The target is a CadC family transcriptional regulator from Serratia.

Target sequence: MAWSSFKIKLGFIGGLMGYKKGSNVKCCGYALGDNVLFYFKDNVLINFSKNNFGRVQIRTTMANLLSYLLVNSAKKYIADDEIMSEVWELNNLRASSQRLWQVSRDLKFKLHEIGLETELFTRVERKGFAVNSSLVVPIYCEYDPSLPFVLTH

Starting minibinder sequence: MRVLHYNIIWIKGKRYLLAFLEAPDGTQYYPPLVELLPSDTNLEEIIERVVEEQEEEVEREEKEAEEQ

In silico complex, binder last:
């Protein structure tokens, strides 16, 4: 699933102070804690601190799971059935609790690997996942990342 | 080394250059974000500096690997 189609229902781009600079600003990822960036275009986690910078590529289903958790981070928890529907079934994939659990554990490992020291999300027993929303800051791009890169020089 | 693509991103009211680079062998690099201040008016010069710094870092790492 393309990240832009994942965002169609949200529609809210212009509500954050200080990010609107007269361009078509679009949410293109999230800052996680102090030094980790999730960028939708490349399905990549980046540690952008000078002392620990690096990257970890994540697979499409894992990126879709992460995106869904982050977009819904303000909820008390995000239900397993909702996640399986939106991340697997909407993308023509077979869903199961076992697959959800496996991908979520792999995602936690990737987040730890890239250097996120605080747990981004935790299991709510037999219900779903709760996101630590204090870590989650949307980032906004001045250029549409879905368009071809053009450098005139 | 070439620029695959870049963007200007906003985090908590601050502006940053996010760049993605590719070495001739196809290896991709994600250099540190560069904060863009209001005085930073020549984005091309900033991108060129980011590319140069990444090339220098790659050369440094290759020398260290050969010495081990």
């Amino acid at each position: 699933m393309a990240w832009s189609s994942f965002k169609i229902k949200l529609g809210f781009i212009g509500g954050l102070m200080g990010y609107k600079k007269g361009s078509n600003v679009k949410c293109c990822g999230y800052a996680l804690g102090d030094n980790v960036l999730f960028y939708f275009k490349d399905n990549v986690l980046i540690n952008f601190s000078k002392n620990n910078f690096g990257r970890v590529q994540i697979r499409t289903t894992m990126a879709n799971l992460l995106s869904y958790l982050l977009v819904n981070s303000a909820k008390k928890y995000i239900a397993d059935d909702e996640i399986m529907s939106e991340v697997w079934e909407l993308n023509n994939l077979r869903a199961s609790s076992q697959r959800l659990w496996q991908v979520s554990r792999d995602l936690k490992f990737k987040l730890h690997e890239i250097g996120l020291e605080t747990e981004l999300f935790t299991r709510v027993e037999r219900k779903g996942f709760a996101v630590n929303s204090s870590l989650v800051v949307p980032i906004y791009c001045e250029y549409d990342p879905s368009l071809p890169f053009v450098l005139t020089h | 080394m070439r620029v695959l693509h870049y963007n200007i991103i906003w985090i908590k009211g601050k502006r940053y250059l996010l760049a993605f680079l590719e070495a001739p062998d196809g290896t991709q690099y994600y250099p540190p974000l560069v904060e863009l201040l209001p005085s930073d008016t020549n984005l091309e010069e900033i991108i060129e500096r980011v590319v140069e710094e990444q090339e220098e870092e790659v050369e440094r790492e290759e020398k260290e690997a050969e010495e081990q």

All structures here are computed, and each verdict on binding is a prediction from a modelled interface, not a measurement.

## Variant 1

What happens when the binder's loop takes Lys12 to Ile and Gly13 to Leu?

Result: The swaps are predicted to diminish binding sharply, so the starting design remains the running best. Lys12 rested against target Val137, while Gly13 had no lasting contact. The variant cannot be placed reliably, perhaps because the turn needs glycine's flexibility.

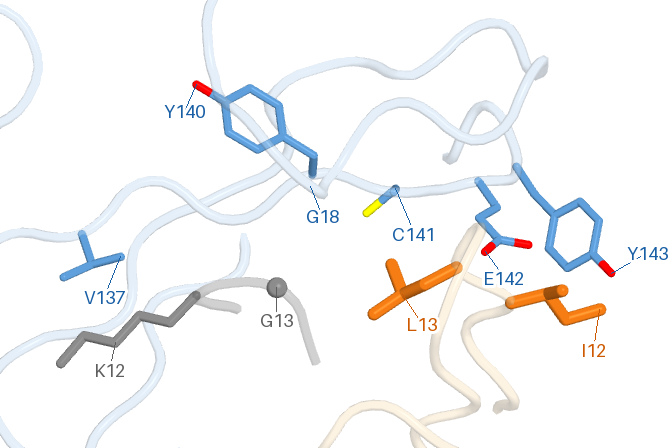
Lys12 to Ile and Gly13 to Leu, overlaid on the earlier pose near target Val137, with old side chains gray, new ones orange and target residues blue. The close-ups each come from a single predicted structure, whose polar contacts are dashed; a bond that most other predictions lack is treated as absent in the text.

## Variant 2

What about Lys12 to Glu, with Phe20 to Ala in the second strand?

Result: The predicted effect is positive, and both swaps enter the running best. Glu12 keeps the contact with target Val137. Ala20 gives up the ring's packing against target Tyr39 and Ile46 and only grazes Asp42. Binder Asn7 loses its hydrogen bond to Tyr39, but Tyr30 gains one to Asp42, possibly because the smaller residue lets the binder resettle.

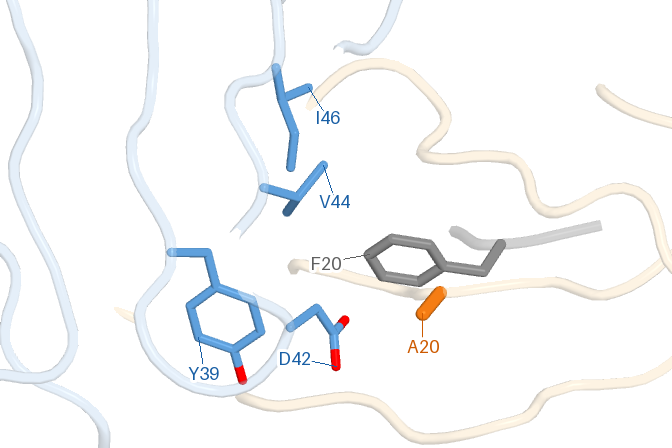
Phe20 to Ala beside target Tyr39, Asp42, Val44 and Ile46.

## Variant 3

How do Tyr6 to His, Ile8 to Val and Lys14 to Arg in the strands fare, with Ile47 to Leu in the helix?

Result: Together they are predicted to boost binding, and all are kept. Tyr6 only brushed target Tyr143, whereas His6 lies against Leu151. Val8 retains the backbone hydrogen bond to target Glu142 and adds packing with Tyr143. Arg14 skims target Ser4, and position 47 stays out of contact. A closer fit along the first strand may explain the gain.

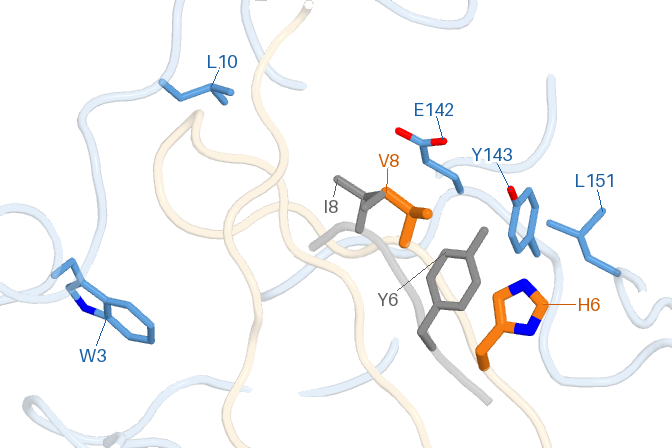
Ile8 to Val and Tyr6 to His near target Glu142, Tyr143 and Leu151.

## Variant 4

What follows from Val3 to Tyr, Ala20 to Tyr, Val34 to Glu and Leu43 to Val?

Result: The predicted effect is negative, and the set is dropped. Binder positions 3 and 43 lose faint contacts with target His153 and Tyr143, and position 34 still makes none. Tyr20 presses against target Asp42, and binder Ile9 gains Leu37. As with the original phenylalanine, a ring at 20 may suit this spot less than alanine.

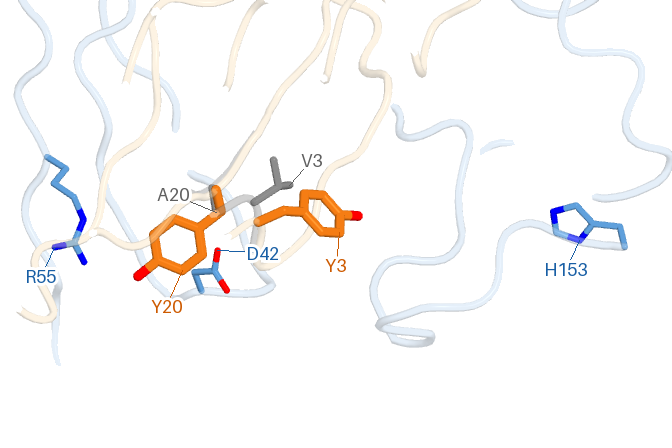
Ala20 to Tyr and Val3 to Tyr with target Asp42, Arg55 and His153.

## Variant 5

How does the binder respond to Tyr16 to Gly, Tyr30 to Phe, Val34 to Ser and Glu44 to Ile?

Result: Predicted binding falls steeply, and the running best stands. Tyr30, in the third strand, hydrogen-bonded to target Asp42 and nestled against Val44, Ile46 and Arg55. Phe30, lacking the hydroxyl, keeps only Arg55. The other swapped residues make faint contact at most. Binder His5 also loses target Lys41 and Asp42, which may outweigh new contacts elsewhere on the first strand.

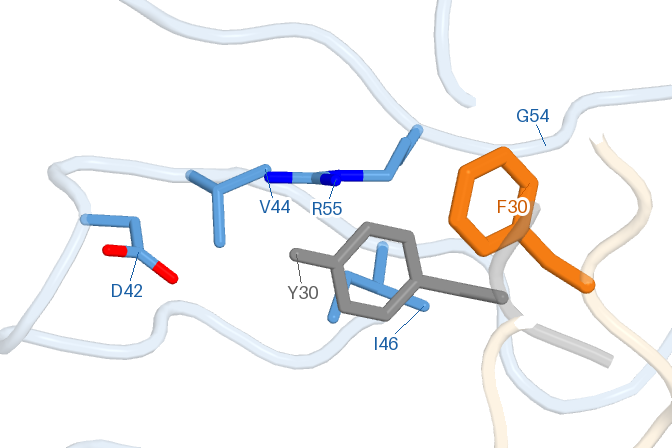
Tyr30 to Phe among target Asp42, Val44, Ile46 and Arg55.

## Variant 6

What do Leu18 to Phe, Tyr30 to Ala and Glu35 to Val do?

Result: They are predicted to diminish binding greatly and are discarded. In the second strand, Phe18 adds target Ile46 to the existing Tyr39 contact. Ala30 meets target Ile46 and Phe53 but loses Asp42, Val44 and Arg55, plausibly for want of tyrosine's reach and hydroxyl. Position 35 stays clear of the target, and binder His6 leaves Leu151.

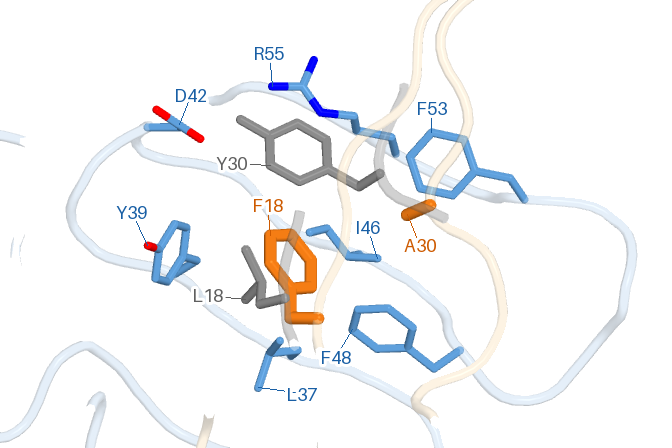
Tyr30 to Ala and Leu18 to Phe near target Tyr39, Asp42, Ile46 and Phe53.

## Variant 7

What if Asn7 to Thr in the first strand accompanies Leu33 to Thr in a loop?

Result: The predicted effect is strongly negative, so neither stays. Asn7 hydrogen-bonded to the backbone of target Glu142 and Tyr143, and Leu33 leaned on target Phe48. No dependable pose emerges. Threonine may be too short for the first role and too polar for the second.

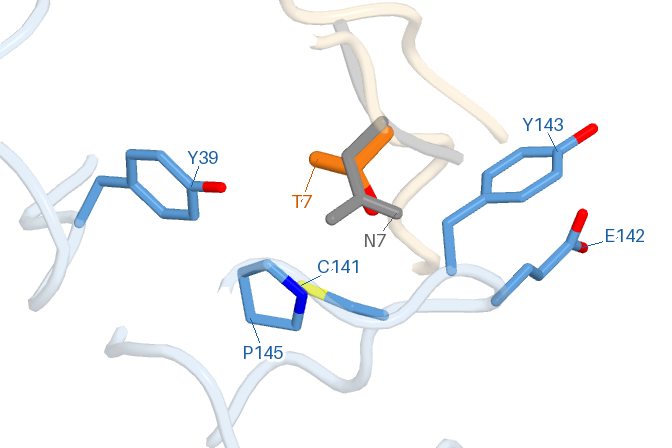
Asn7 to Thr beside target Cys141, Glu142 and Tyr143.

## Variant 8

And Asn7 to Tyr with Gly13 to Met?

Result: This pair is predicted to diminish binding severely and is set aside. The model finds no trustworthy placement. Tyrosine probably cannot reproduce the amide's bonds to the target backbone, and methionine may strain the turn, where Gly13 only grazed target Leu10.

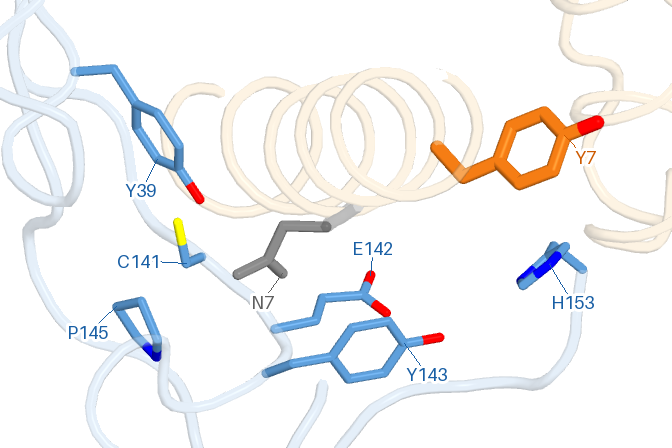
Asn7 to Tyr, overlaid on the earlier pose near target Cys141, Glu142 and Tyr143.

## Variant 9

What comes of Ile9 to Val in the first strand, with Glu12 to Val and Pro31 to Asp in the loops?

Result: The trio is predicted to boost binding and becomes the running best. Val9 retains light contact with target Cys28, Tyr140 and Cys141 but leaves Leu37 and Ile139. Val12 eases off target Val137, and Asp31 newly brushes Phe48 and Phe53. These faint contacts explain little, though binder Leu33 now gains a hydrophobic partner in target Leu37.

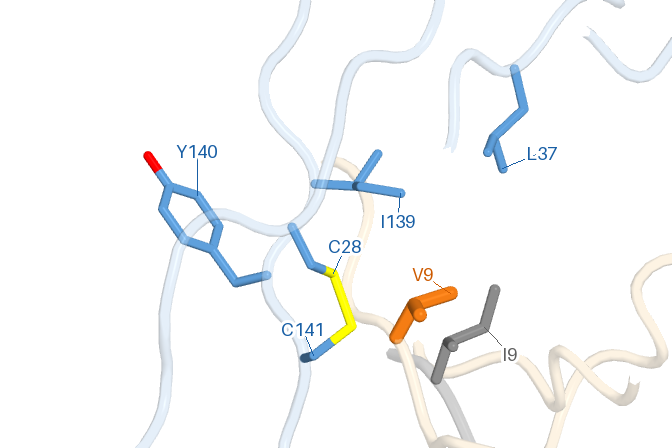
Ile9 to Val among target Cys28, Leu37, Ile139, Tyr140 and Cys141.

## Variant 10

How do Val3 to Leu, Leu18 to Arg and Leu43 to Lys turn out?

Result: The predicted effect is heavily negative, and none is retained. Val3 and Leu43 had only glancing contacts with target Val150 and Tyr143, while Leu18 sat against Tyr39. The variant has no reliable pose, possibly because it puts charges where two hydrophobic side chains were.

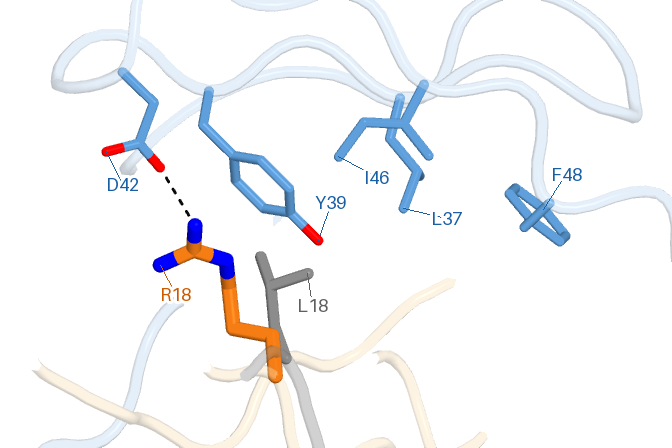
Leu18 to Arg near target Leu37, Tyr39 and Ile46.

## Variant 11

What happens with Val12 to Glu and Pro32 to Val, both in loops?

Result: These swaps are predicted to diminish binding, leaving the running best unchanged. Glu12 meets target Val137 more firmly, while Val32 keeps proline's slight contact with Phe48 but not Phe53. Binder Val9 and Asp31 gain packing, yet Tyr30 loses target Asp42, Val44 and Ile46. Proline's rigidity may help hold that tyrosine in place.

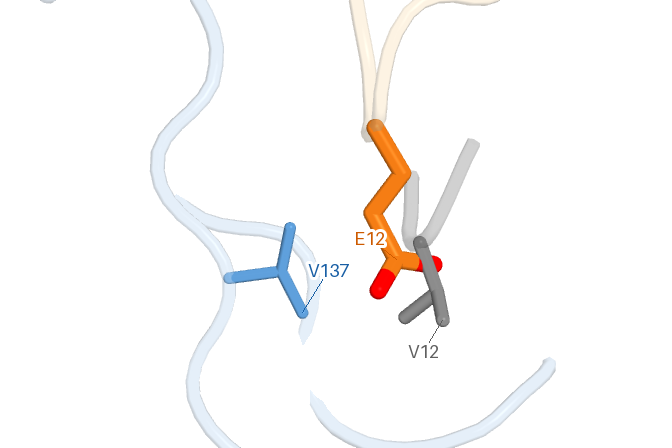
Val12 to Glu beside target Val137.

## Variant 12

What about His6 to Leu with Tyr30 to Trp?

Result: A large drop in binding is predicted, so both are rejected. Leu6 touches target Phe149 but cannot make histidine's hydrogen bond to that residue's backbone, and it loses Leu151. Trp30 trades all of tyrosine's partners for target Phe53, suggesting a poor fit for the larger ring. Binder Asn7 also loses its bond to Glu142.

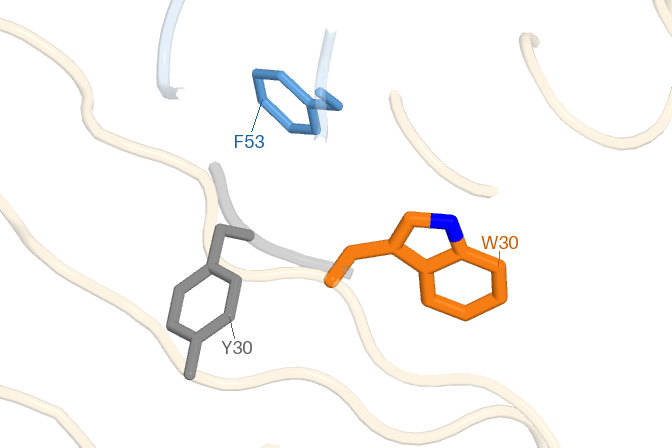
Tyr30 to Trp near target Phe53, with the old binder overlaid on the new pose.

## Variant 13

How does Arg15 to Asn in the second strand fare with Leu47 to Val in the helix?

Result: The predicted effect is strongly negative, and the pair is dropped. Short, neutral Asn15 loses arginine's salt bridge to target Glu142, and Val47 no longer skims Leu151. Despite some new packing elsewhere, binder Asn7 and Val8 lose contacts with Glu142 and Tyr143, so the bridge may steady their strand.

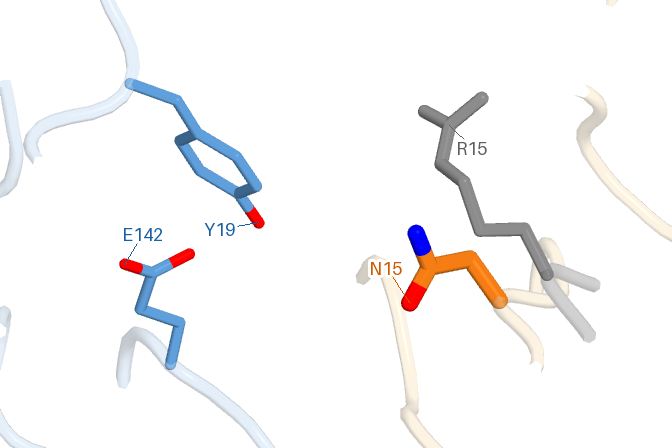
Arg15 to Asn with target Tyr19 and Glu142.

## Variant 14

What if Val12 to Glu and Pro32 to Val are joined by Gln54 to Lys in the helix?

Result: The set is predicted to diminish binding sharply and is not kept. Glu12 again lies against target Val137, Val32 loses contact, and binder Tyr30 lets go of Asp42 and Val44. Only Lys54 distinguishes this from variant 11, but it has no lasting target contact, so the steeper fall is unexplained.

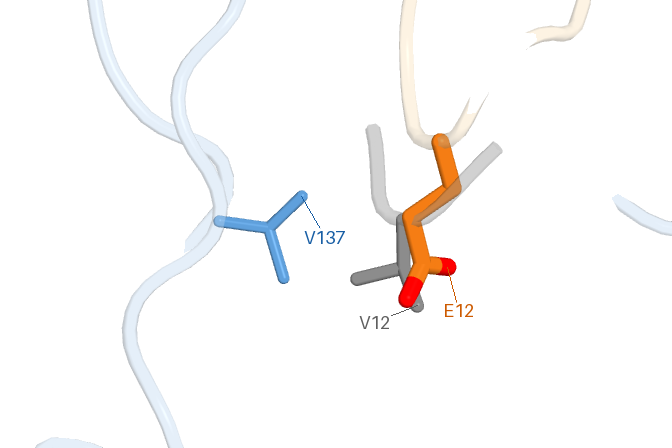
Val12 to Glu next to target Val137.

## Variant 15

What does Arg15 to Asn do alongside Leu18 to Ile?

Result: Predicted binding is much weaker, and the running best holds. Ile18 preserves the contact with target Tyr39, while Asn15 exchanges the Glu142 salt bridge for contact with target Ile13. Binder Asn7 and Val8 lose hydrogen bonds to Tyr143 and Glu142, again suggesting that the bridge supports the first strand.

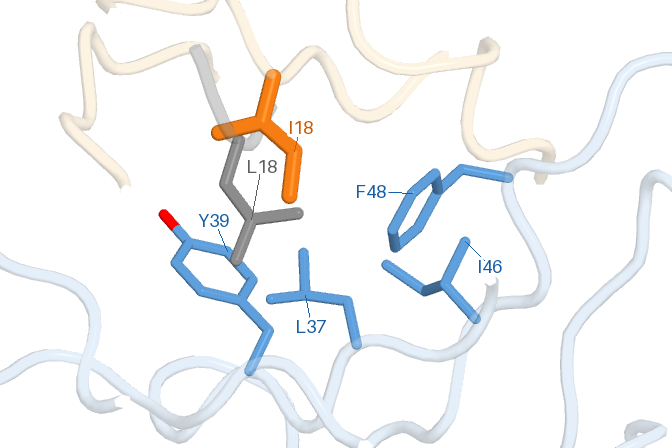
Leu18 to Ile near target Leu37, Tyr39, Ile46 and Phe48.

## Variant 16

How about Arg15 to Met, with Asp31 to Lys and Pro38 to Gln in the loops?

Result: The predicted effect is severely negative, so all are discarded. Met15 reaches target Tyr19, Gln38 finds Met17, and Lys31 grazes Phe53 but no longer Phe48. The salt bridge is gone, as are binder Asn7's bonds to the target backbone. Length without charge seems insufficient at 15.

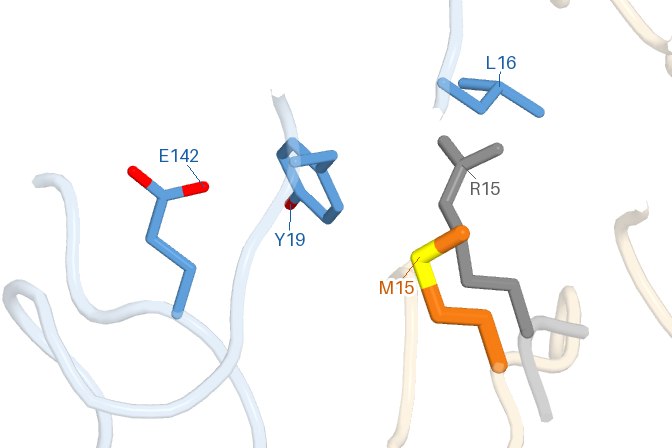
Arg15 to Met with target Leu16, Tyr19 and Glu142.

## Variant 17

What follows from His5 to Phe, His6 to Pro, Trp10 to Arg and Tyr30 to Pro, all in strands?

Result: They are predicted to diminish binding greatly, and none is adopted. Arg10 keeps the backbone bond to target Tyr140 and forms a salt bridge with Glu142, but loses Tyr19. Phe5 gains packing yet forfeits the hydrogen bond to target Asp42. Pro6 loses its bond to target Phe149, and Pro30 meets only Phe53. Prolines may also distort the strands.

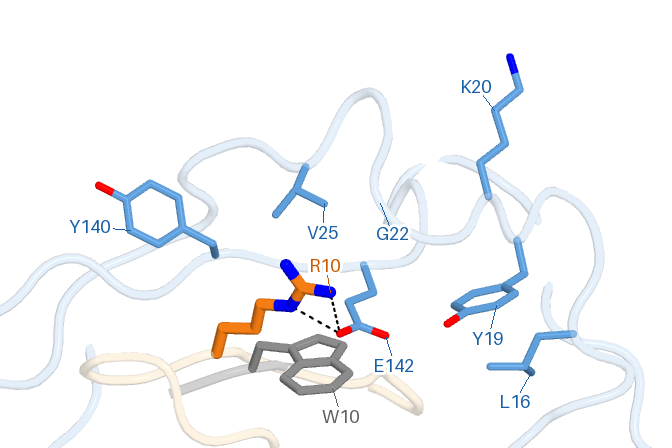
Trp10 to Arg near target Tyr19, Tyr140 and Glu142.

## What the predictions favor

The overall best is variant 9, which builds on variants 2 and 3 and is predicted to bind far better than the start.

Final sequence: MRVLHHNVVWIVGRRYLLAALEAPDGTQYYDPLVELLPSDTNLEEILERVVEEQEEEVEREEKEAEEQ

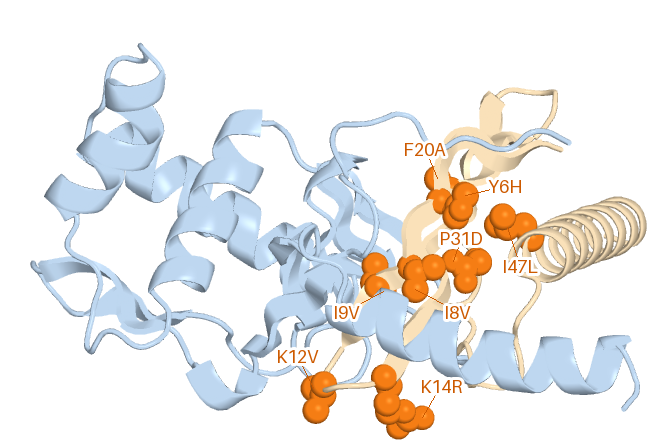
The final complex, with the target pale blue, the binder pale orange and side chains that differ from the start as orange spheres.

Every variant combines swaps, so preferences at single positions are inferences. The predictions favor a binder strand paired with target Tyr140 to Tyr143, using the backbones of Val8 and Trp10 and the amide of Asn7. Beside it, they favor positively charged Arg15 facing target Glu142.

They also favor tyrosine at binder position 30, with its hydroxyl on target Asp42 and its ring against Val44, Ile46 and Arg55. Histidines at 5 and 6 supply hydrogen bonds to Asp42 and the Phe149 backbone. Hydrophobic Ile11, Leu18 and Leu33 cover target Ile139, Tyr39, and Leu37 with Phe48, respectively.

The models argue for keeping position 20 small, retaining Gly13 and Pro32, and avoiding charge at 18 or proline in the strands. Above all, they disfavor trading the polar contacts of Asn7, Arg15 and Tyr30 for extra packing elsewhere.